The target was a DUF7674 domain-containing protein from Nocardioides, possibly a single domain of the full protein.

Target sequence: MSDEYQAFIDAVLEAAPEVGDALRAQGEDTAPDLEIPVLWLGLVGRAVATCLPRMSPDVASRVFGTVEHHLAHGSESMSTAVATGFLESVAGAVSADRLAPDLLAGVLGPESRAYIDAWDQFTLGRSSLEGS

Starting binder, a 63-residue minibinder: MSRKERLRKLQKKAKALAKALTSAMFYKDFKSGELTPEKIREYAEAMRESAEEIDRVFDELIR

A model of the two together, with the target as the first chain:
Amino acid sequence: MSDEYQAFIDAVLEAAPEVGDALRAQGEDTAPDLEIPVLWLGLVGRAVATCLPRMSPDVASRVFGTVEHHLAHGSESMSTAVATGFLESVAGAVSADRLAPDLLAGVLGPESRAYIDAWDQFTLGRSSLEGS
Amino acid sequence: MSRKERLRKLQKKAKALAKALTSAMFYKDFKSGELTPEKIREYAEAMRESAEEIDRVFDELIR
Repeated sequence: MSDEYQAFIDAVLEAAPEVGDALRAQGEDTAPDLEIPVLWLGLVGRAVATCLPRMSPDVASRVFGTVEHHLAHGSESMSTAVATGFLESVAGAVSADRLAPDLLAGVLGPESRAYIDAWDQFTLGRSSLEGS
Repeated sequence: MSRKERLRKLQKKAKALAKALTSAMFYKDFKSGELTPEKIREYAEAMRESAEEIDRVFDELIR
């Protein structure tokens, strides 16, 4: 269980070291919070959303491919933390006009997109990515 | 960090935790195909109510 969270962040930081810089610039630790992993993954999602406009397509693909993998194939606890922590956080960045909808829509895997659409329907009554 | 700043940081964390609890149940129903209009309404109410109560408590503490 704890190894999954560490593997996730290791893969993200390997693909996009700037995410680690963004976490530290926000006053956050790059070590997983194994007591409250959903909160920590939310912080990672915020950092990724901050970096995404300047990520190369290859880097963004690797980061969001890692997200999709753990969402689709992780344990119940891992997939829940990715969905409710990471994905809700990046969806929030779009809703708050901090991230362009077409940038996020262009990098999401199918399971990630399906969850964000359901979450947005629940929170906004519409998809934040609709028309992207 | 001032007492006010510490309490506002804790307020944010409390709201994030409350949201995460409701979200976990939402996600479970989403995965199982069991999101009904009634459950969606109940989740929306739970999120709004918990966020409002947390804000009320912290506004009193900080005032």

The site was mostly helical. It included the target's aromatic Tyr115, Trp119 and Phe122, a stretch from Ser79 to Glu88, and the aliphatic Val38 and Leu39. The binder's first helix ran across these features, while its second lay against Phe122 and Trp119. All structures and binding effects described here were computed, and none was measured. Each round altered the best design so far, called the template.

## Round 1: A44E and V57I

The swaps A44E and V57I came out ahead in the prediction and were carried forward. On the binder's second helix, Ala44 had only grazed the target's Phe122, whereas glutamate rested against the ring, presumably through its methylene groups. The binder's Ile40 meanwhile slipped away from Phe122. Position 57 stayed off the interface, so the glutamate was the more visible explanation, though it was not isolated.

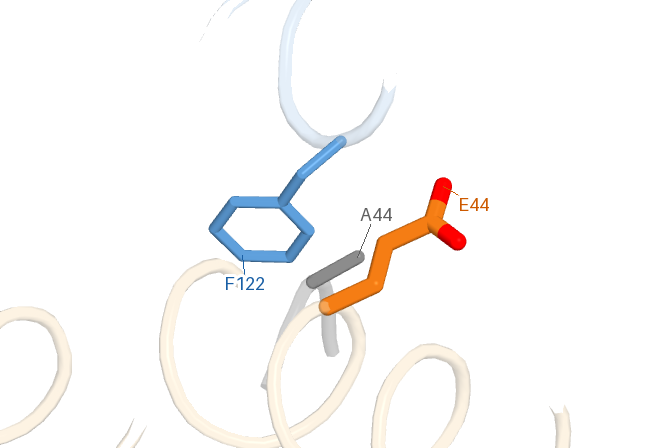
A44E beside the target's Phe122, with the old side chain gray, the new one orange and target residues blue. In every panel, a dashed line is a polar contact in that particular model; the text follows the consensus of the predictions, so the two can differ.

## Round 2: K19V and M47F

Together, K19V and M47F underperformed in silico. The binder's Lys19 had lain along the target's Trp119, and Met47 had touched both Trp119 and Phe122. Neither replacement held on to the target. Valine was probably too short, but either swap could have disturbed this shared corner.

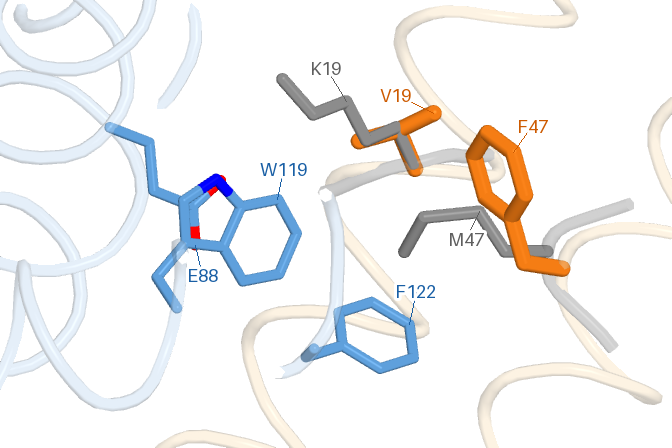
M47F and K19V with the target's Glu88, Trp119 and Phe122.

## Round 3: A16S and Y43F

For A16S with Y43F, the predicted effect was negative. Binder position 16 still only brushed the target's Leu39, Phe43 met the target's Phe122 as tyrosine had, and the binder's Ile40 regained that ring. The contacts did not explain the loss, although the missing hydroxyl or serine's weaker helix preference might have mattered.

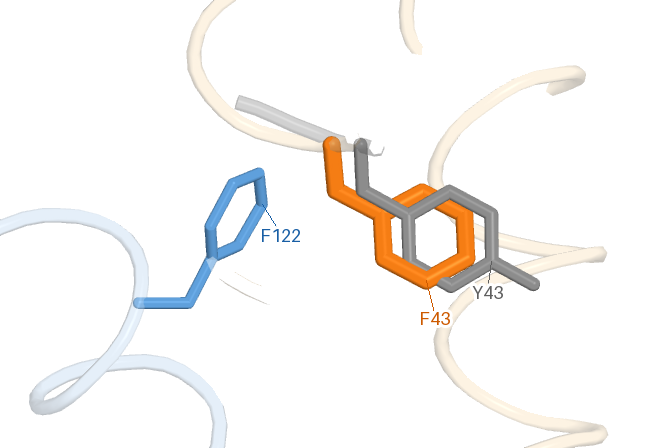
Y43F next to the target's Phe122.

## Round 4: K28N and E44A

Combining K28N with the reversion E44A left the design behind in the prediction. Binder position 28 had no lasting hold on the target either way. Ala44 still reached the target's Phe122, and the binder's Ile40 returned to it. The result was consistent with a preference for glutamate at 44, but asparagine, a poor helix former, could also have been responsible.

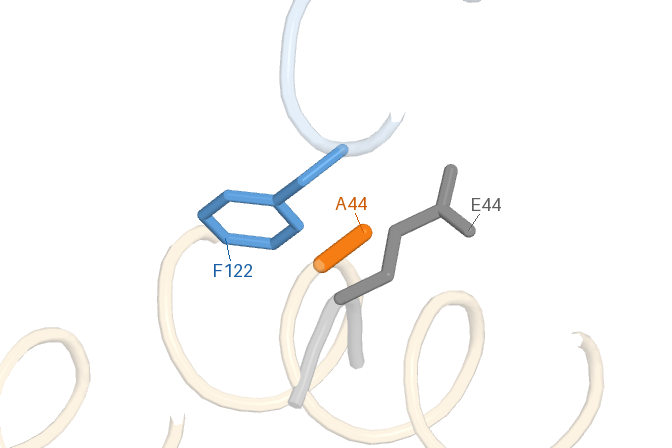
E44A alongside the target's Phe122.

## Round 5: I40L and S50G

With I40L and S50G, the binder outperformed the template in silico, and both swaps were kept. Ile40 had been at the fringe of the target's Phe122, while leucine settled against it. Branching farther from the backbone may have placed its methyl groups better. Binder position 50 remained clear of the target, and its share of the gain was unknown.

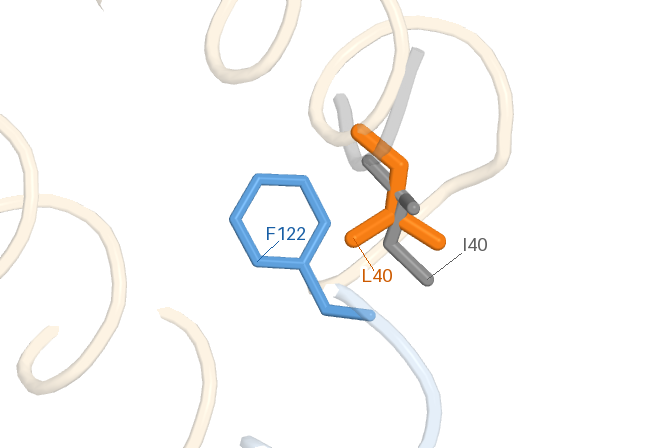
I40L and the target's Phe122.

## Round 6: S23E and Y27F

The pair S23E and Y27F had a negative predicted effect. The binder's Ser23 had touched the target's Thr84 and hydrogen-bonded to Glu88. Glutamate kept Thr84 and reached Trp119, but replaced that bond with neighbouring negative charges. Phe27 retained tyrosine's contacts with the target's Leu71, Ser79, Thr80, Ala83 and Tyr115, while the binder's Phe26 lost the target's Ala118. Either the change at 23 or the missing tyrosine hydroxyl could have been costly.

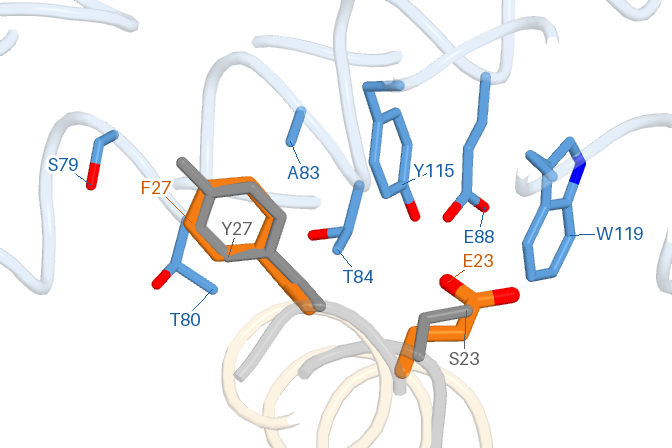
Y27F and S23E among the target's Ser79, Thr80, Ala83, Thr84, Glu88, Tyr115 and Trp119.

## Round 7: S23D and E44D

S23D and E44D came out about level in the prediction and were not retained. The binder's Asp23 gave up the hydrogen bond but fitted against the target's Thr84, Glu88 and Trp119. The shorter Asp44 scarcely reached the target's Phe122, and the binder's Phe26 again lost Ala118. An acid beside Glu88 was thus tolerated here, so repulsion alone seemed an incomplete explanation for the previous round.

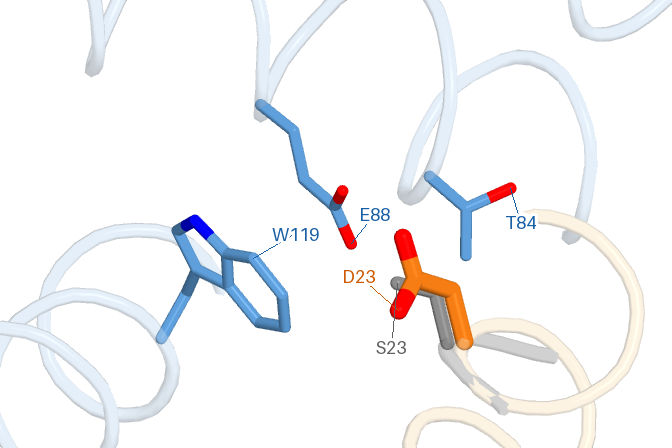
S23D near the target's Thr84, Glu88 and Trp119.

## Round 8: F26W and K31Q

The design carrying F26W and K31Q fell behind in the prediction. Like the binder's Phe26, tryptophan lay among the target's Tyr115, Ala118, Trp119 and Phe122, and position 31 still only skimmed the target's Ser79. The larger ring found no new partners and may have fitted less comfortably, but the contacts revealed no clear cause.

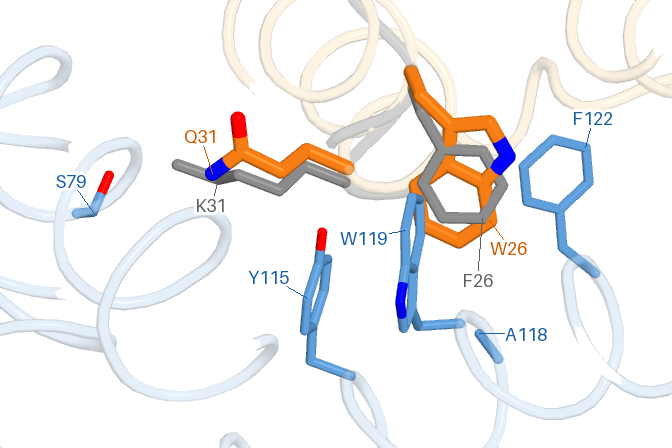
F26W and K31Q with the target's Ser79, Tyr115, Ala118, Trp119 and Phe122.

## Round 9: K13N and Y43F

K13N paired with Y43F underperformed badly in silico. In the template, the binder's Lys13 formed a salt bridge with the target's Asp33, which the shorter, neutral asparagine hardly reached. Phe43 stayed on the target's Phe122. Since Y43F had accompanied a smaller drop in round 3, the broken salt bridge plausibly added to the damage.

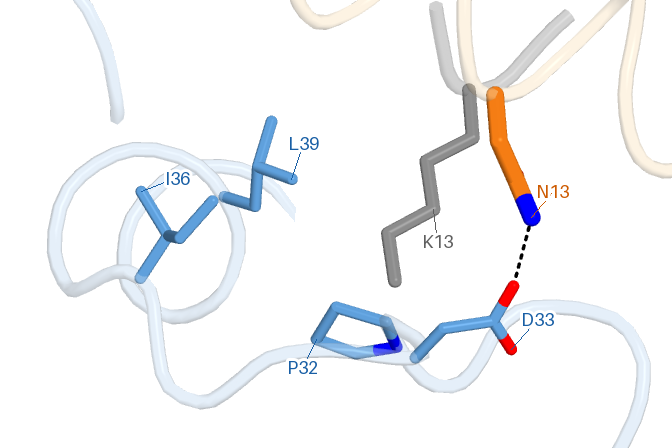
K13N facing the target's Pro32, Asp33, Ile36 and Leu39.

## Round 10: A20I and S23F

Introducing A20I and S23F had a strongly negative predicted effect. The binder's Ala20 had sat against the target's Val38, and Ser23 against Thr84 and Glu88. With both enlarged, the binder could no longer be placed reliably. The helix probably approached too closely here to accommodate that much bulk.

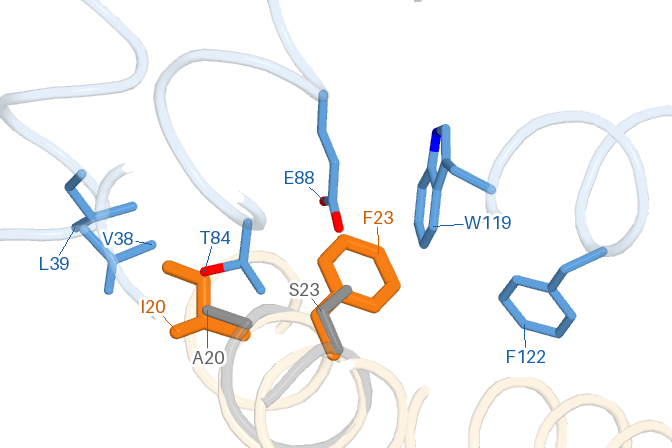
S23F and A20I with the target's Val38, Leu39, Thr84, Glu88, Trp119 and Phe122.

## Round 11: L17F and K28H

L17F and K28H made little difference in silico, and the template stood. The binder's Leu17 had touched the target's loop residue Ile36 and also Leu39, whereas phenylalanine kept only Ile36. His28 made a glancing contact with the target's Glu76. This hydrophobic edge appeared to accept a ring without rewarding it.

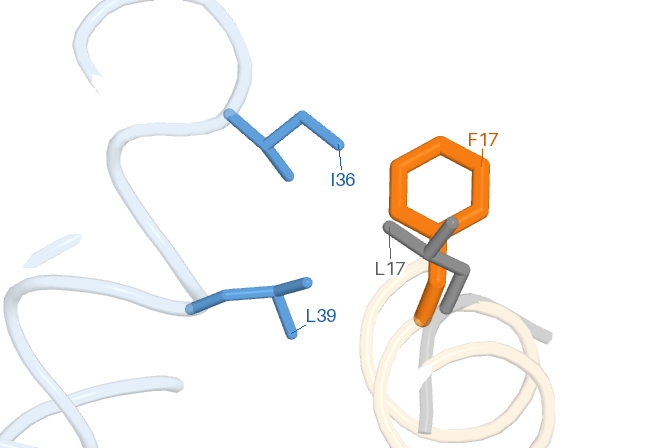
L17F beside the target's Ile36 and Leu39.

## Round 12: K19Y and E44I

After K19Y and E44I, the design came out far behind in the prediction. The binder's Lys19 had been salt-bridged to the target's Glu88 while lying on Trp119, and tyrosine kept neither partner. Ile44 still met the target's Phe122, and the binder's Tyr27 gained the target's Thr84. The loss of contact at 19 was therefore the likelier cause.

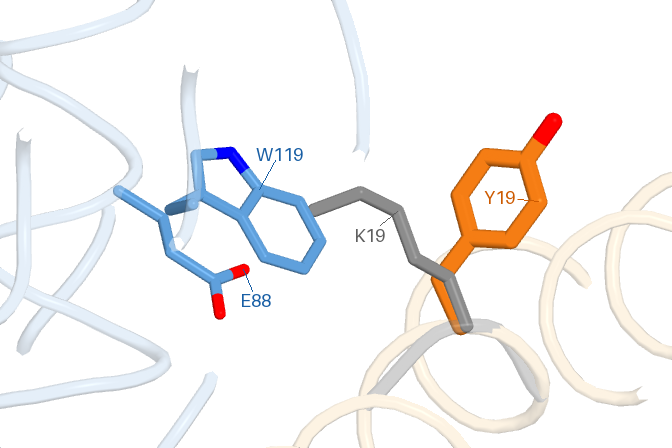
K19Y with the target's Glu88 and Trp119.

## Round 13: A24Y and F26L

The predicted effect of A24Y with F26L was severely negative, leaving no trustworthy model of the complex. The binder's Ala24 had lightly touched the target's Thr80 and Thr84, perhaps with little room for tyrosine. Leucine at 26 removed the ring that had nestled among the target's aromatics. Crowding, lost packing or both could have been responsible.

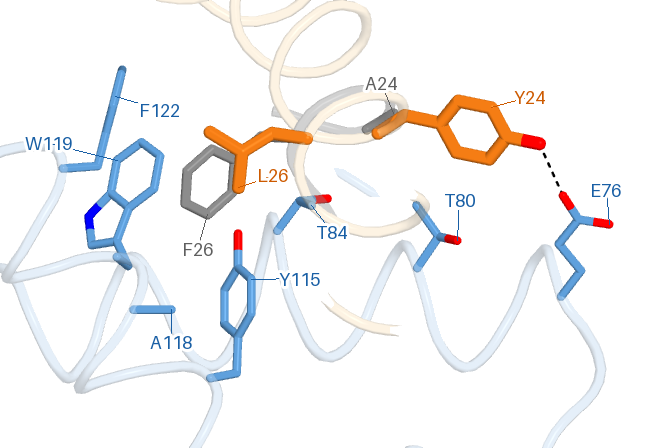
F26L and A24Y among the target's Glu76, Thr80, Thr84, Tyr115, Ala118, Trp119 and Phe122.

## Round 14: K19A and F30V

K19A and F30V underperformed the template in silico. Alanine at binder position 19 lost the target's Glu88 and Trp119. The binder's Phe30 had covered the target's Ala114, Tyr115 and Ala118, but valine reached only Ala118. Both truncations shrank the interface, and their costs could not be separated.

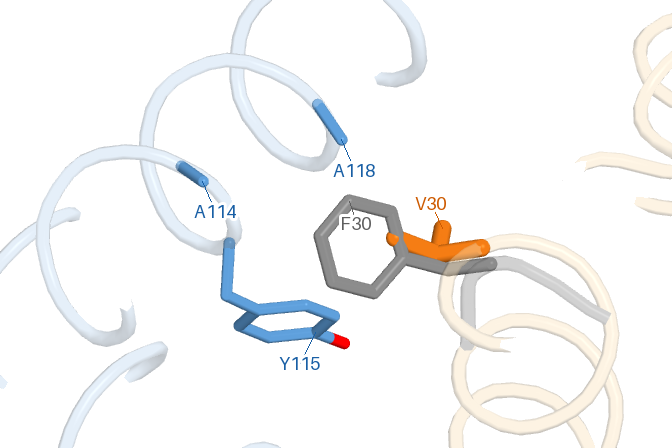
F30V against the target's Ala114, Tyr115 and Ala118.

## Round 15: Y43F and D59E

Y43F, this time with D59E, came out behind in the prediction. The binder's ring stayed against the target's Phe122, and position 59 stayed away from the interface. Every design with Y43F had now lost ground, here beside a conservative partner swap. That suggested a role for the hydroxyl, although no contact showed what it was.

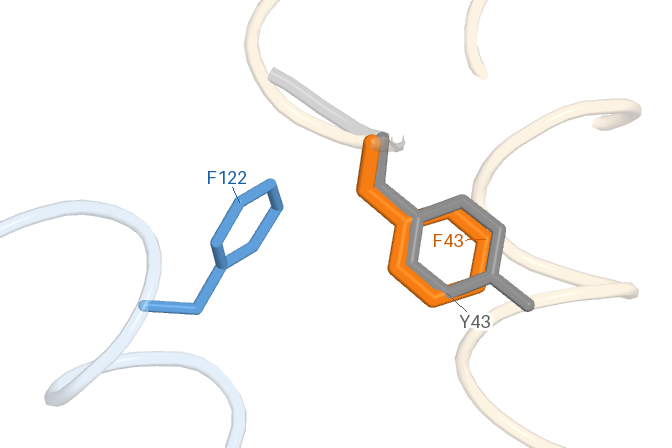
Y43F at the target's Phe122.

## Round 16: Y27N and K31Y

Swapping in Y27N and K31Y produced a large negative predicted effect, and the binding arrangement became uncertain. The binder's Tyr27 had spanned the target's Leu71, Ser79, Thr80, Ala83 and Tyr115, a surface that small, polar asparagine could hardly cover. Lys31 had only brushed the target's Ser79, making position 27 the stronger suspect.

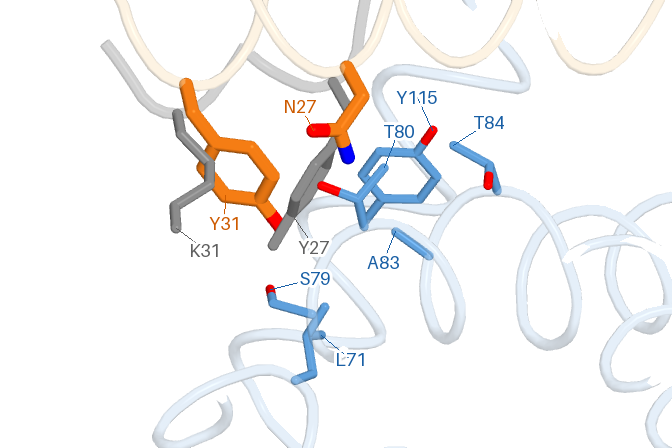
Y27N and K31Y with the target's Leu71, Ser79, Thr80, Ala83, Thr84 and Tyr115.

## Round 17: K19H and M47F

K19H with M47F came out ahead in the prediction and became the template. The binder's His19 replaced the salt bridge to the target's Glu88 with a hydrogen bond and stayed against Trp119. Phe47 kept methionine's contacts with Trp119 and Phe122, unlike in round 2, suggesting that its fit depended on its neighbours. Elsewhere, the binder's Tyr27 gained the target's Thr84, while Phe26 lost Ala118. Neither swap could be credited alone.

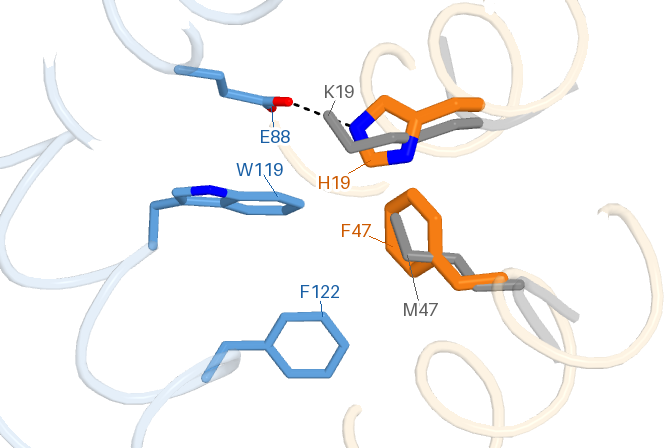
M47F and K19H around the target's Glu88, Trp119 and Phe122.

## Round 18: L10E and E42M

The predicted effect of L10E and E42M was essentially neutral, and they were set aside. Neither binder position engaged the target before or after, which probably explained the tolerance for exchanging charged and hydrophobic side chains.

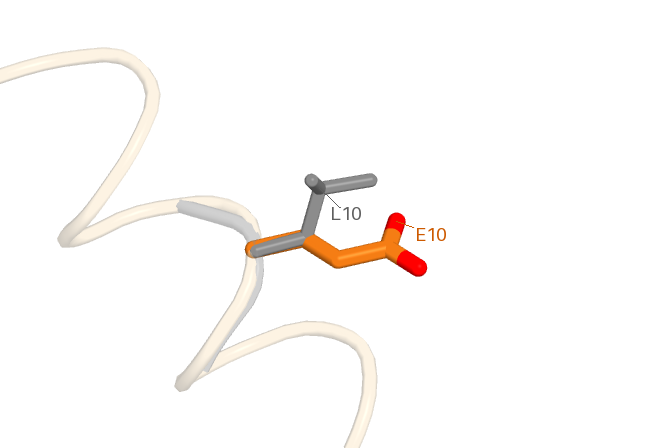
L10E, with no target residue near enough to be drawn.

## The overall best design

The round 17 design was the best, carrying K19H, I40L, A44E, M47F, S50G and V57I. It came out far ahead of the start in the prediction, with a confidently modelled interface.

Final sequence: MSRKERLRKLQKKAKALAHALTSAMFYKDFKSGELTPEKLREYEEAFREGAEEIDRIFDELIR

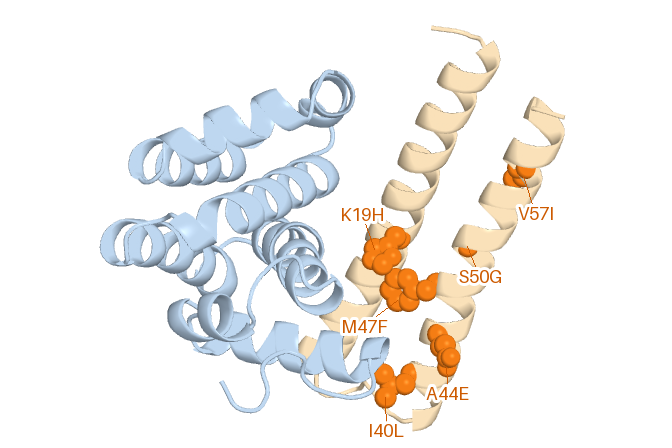
The final complex, with the target pale blue, the binder pale orange and side chains differing from the start as orange spheres.

The predictions favored aromatics on the binder's first helix: Phe26 against the target's Tyr115, Trp119 and Phe122, Tyr27 across the surface around Thr80, and Phe30 over Ala114, Tyr115 and Ala118. On the second helix, they favored surrounding the target's Phe122 with Leu40, Tyr43, Glu44 and Phe47. Binder position 13 suited a lysine reaching the target's Asp33, 17 a hydrophobe beside Ile36, and 19 a histidine or lysine engaging both Glu88 and Trp119.

Because the swaps came in pairs, the cautions remained inferences. The predictions favored keeping binder positions 20, 23 and 24 small, and argued against shrinking the rings at 26, 27 and 30, enlarging 26 to tryptophan, removing the hydroxyl from Tyr43, or losing the polar contacts at 13 and 19.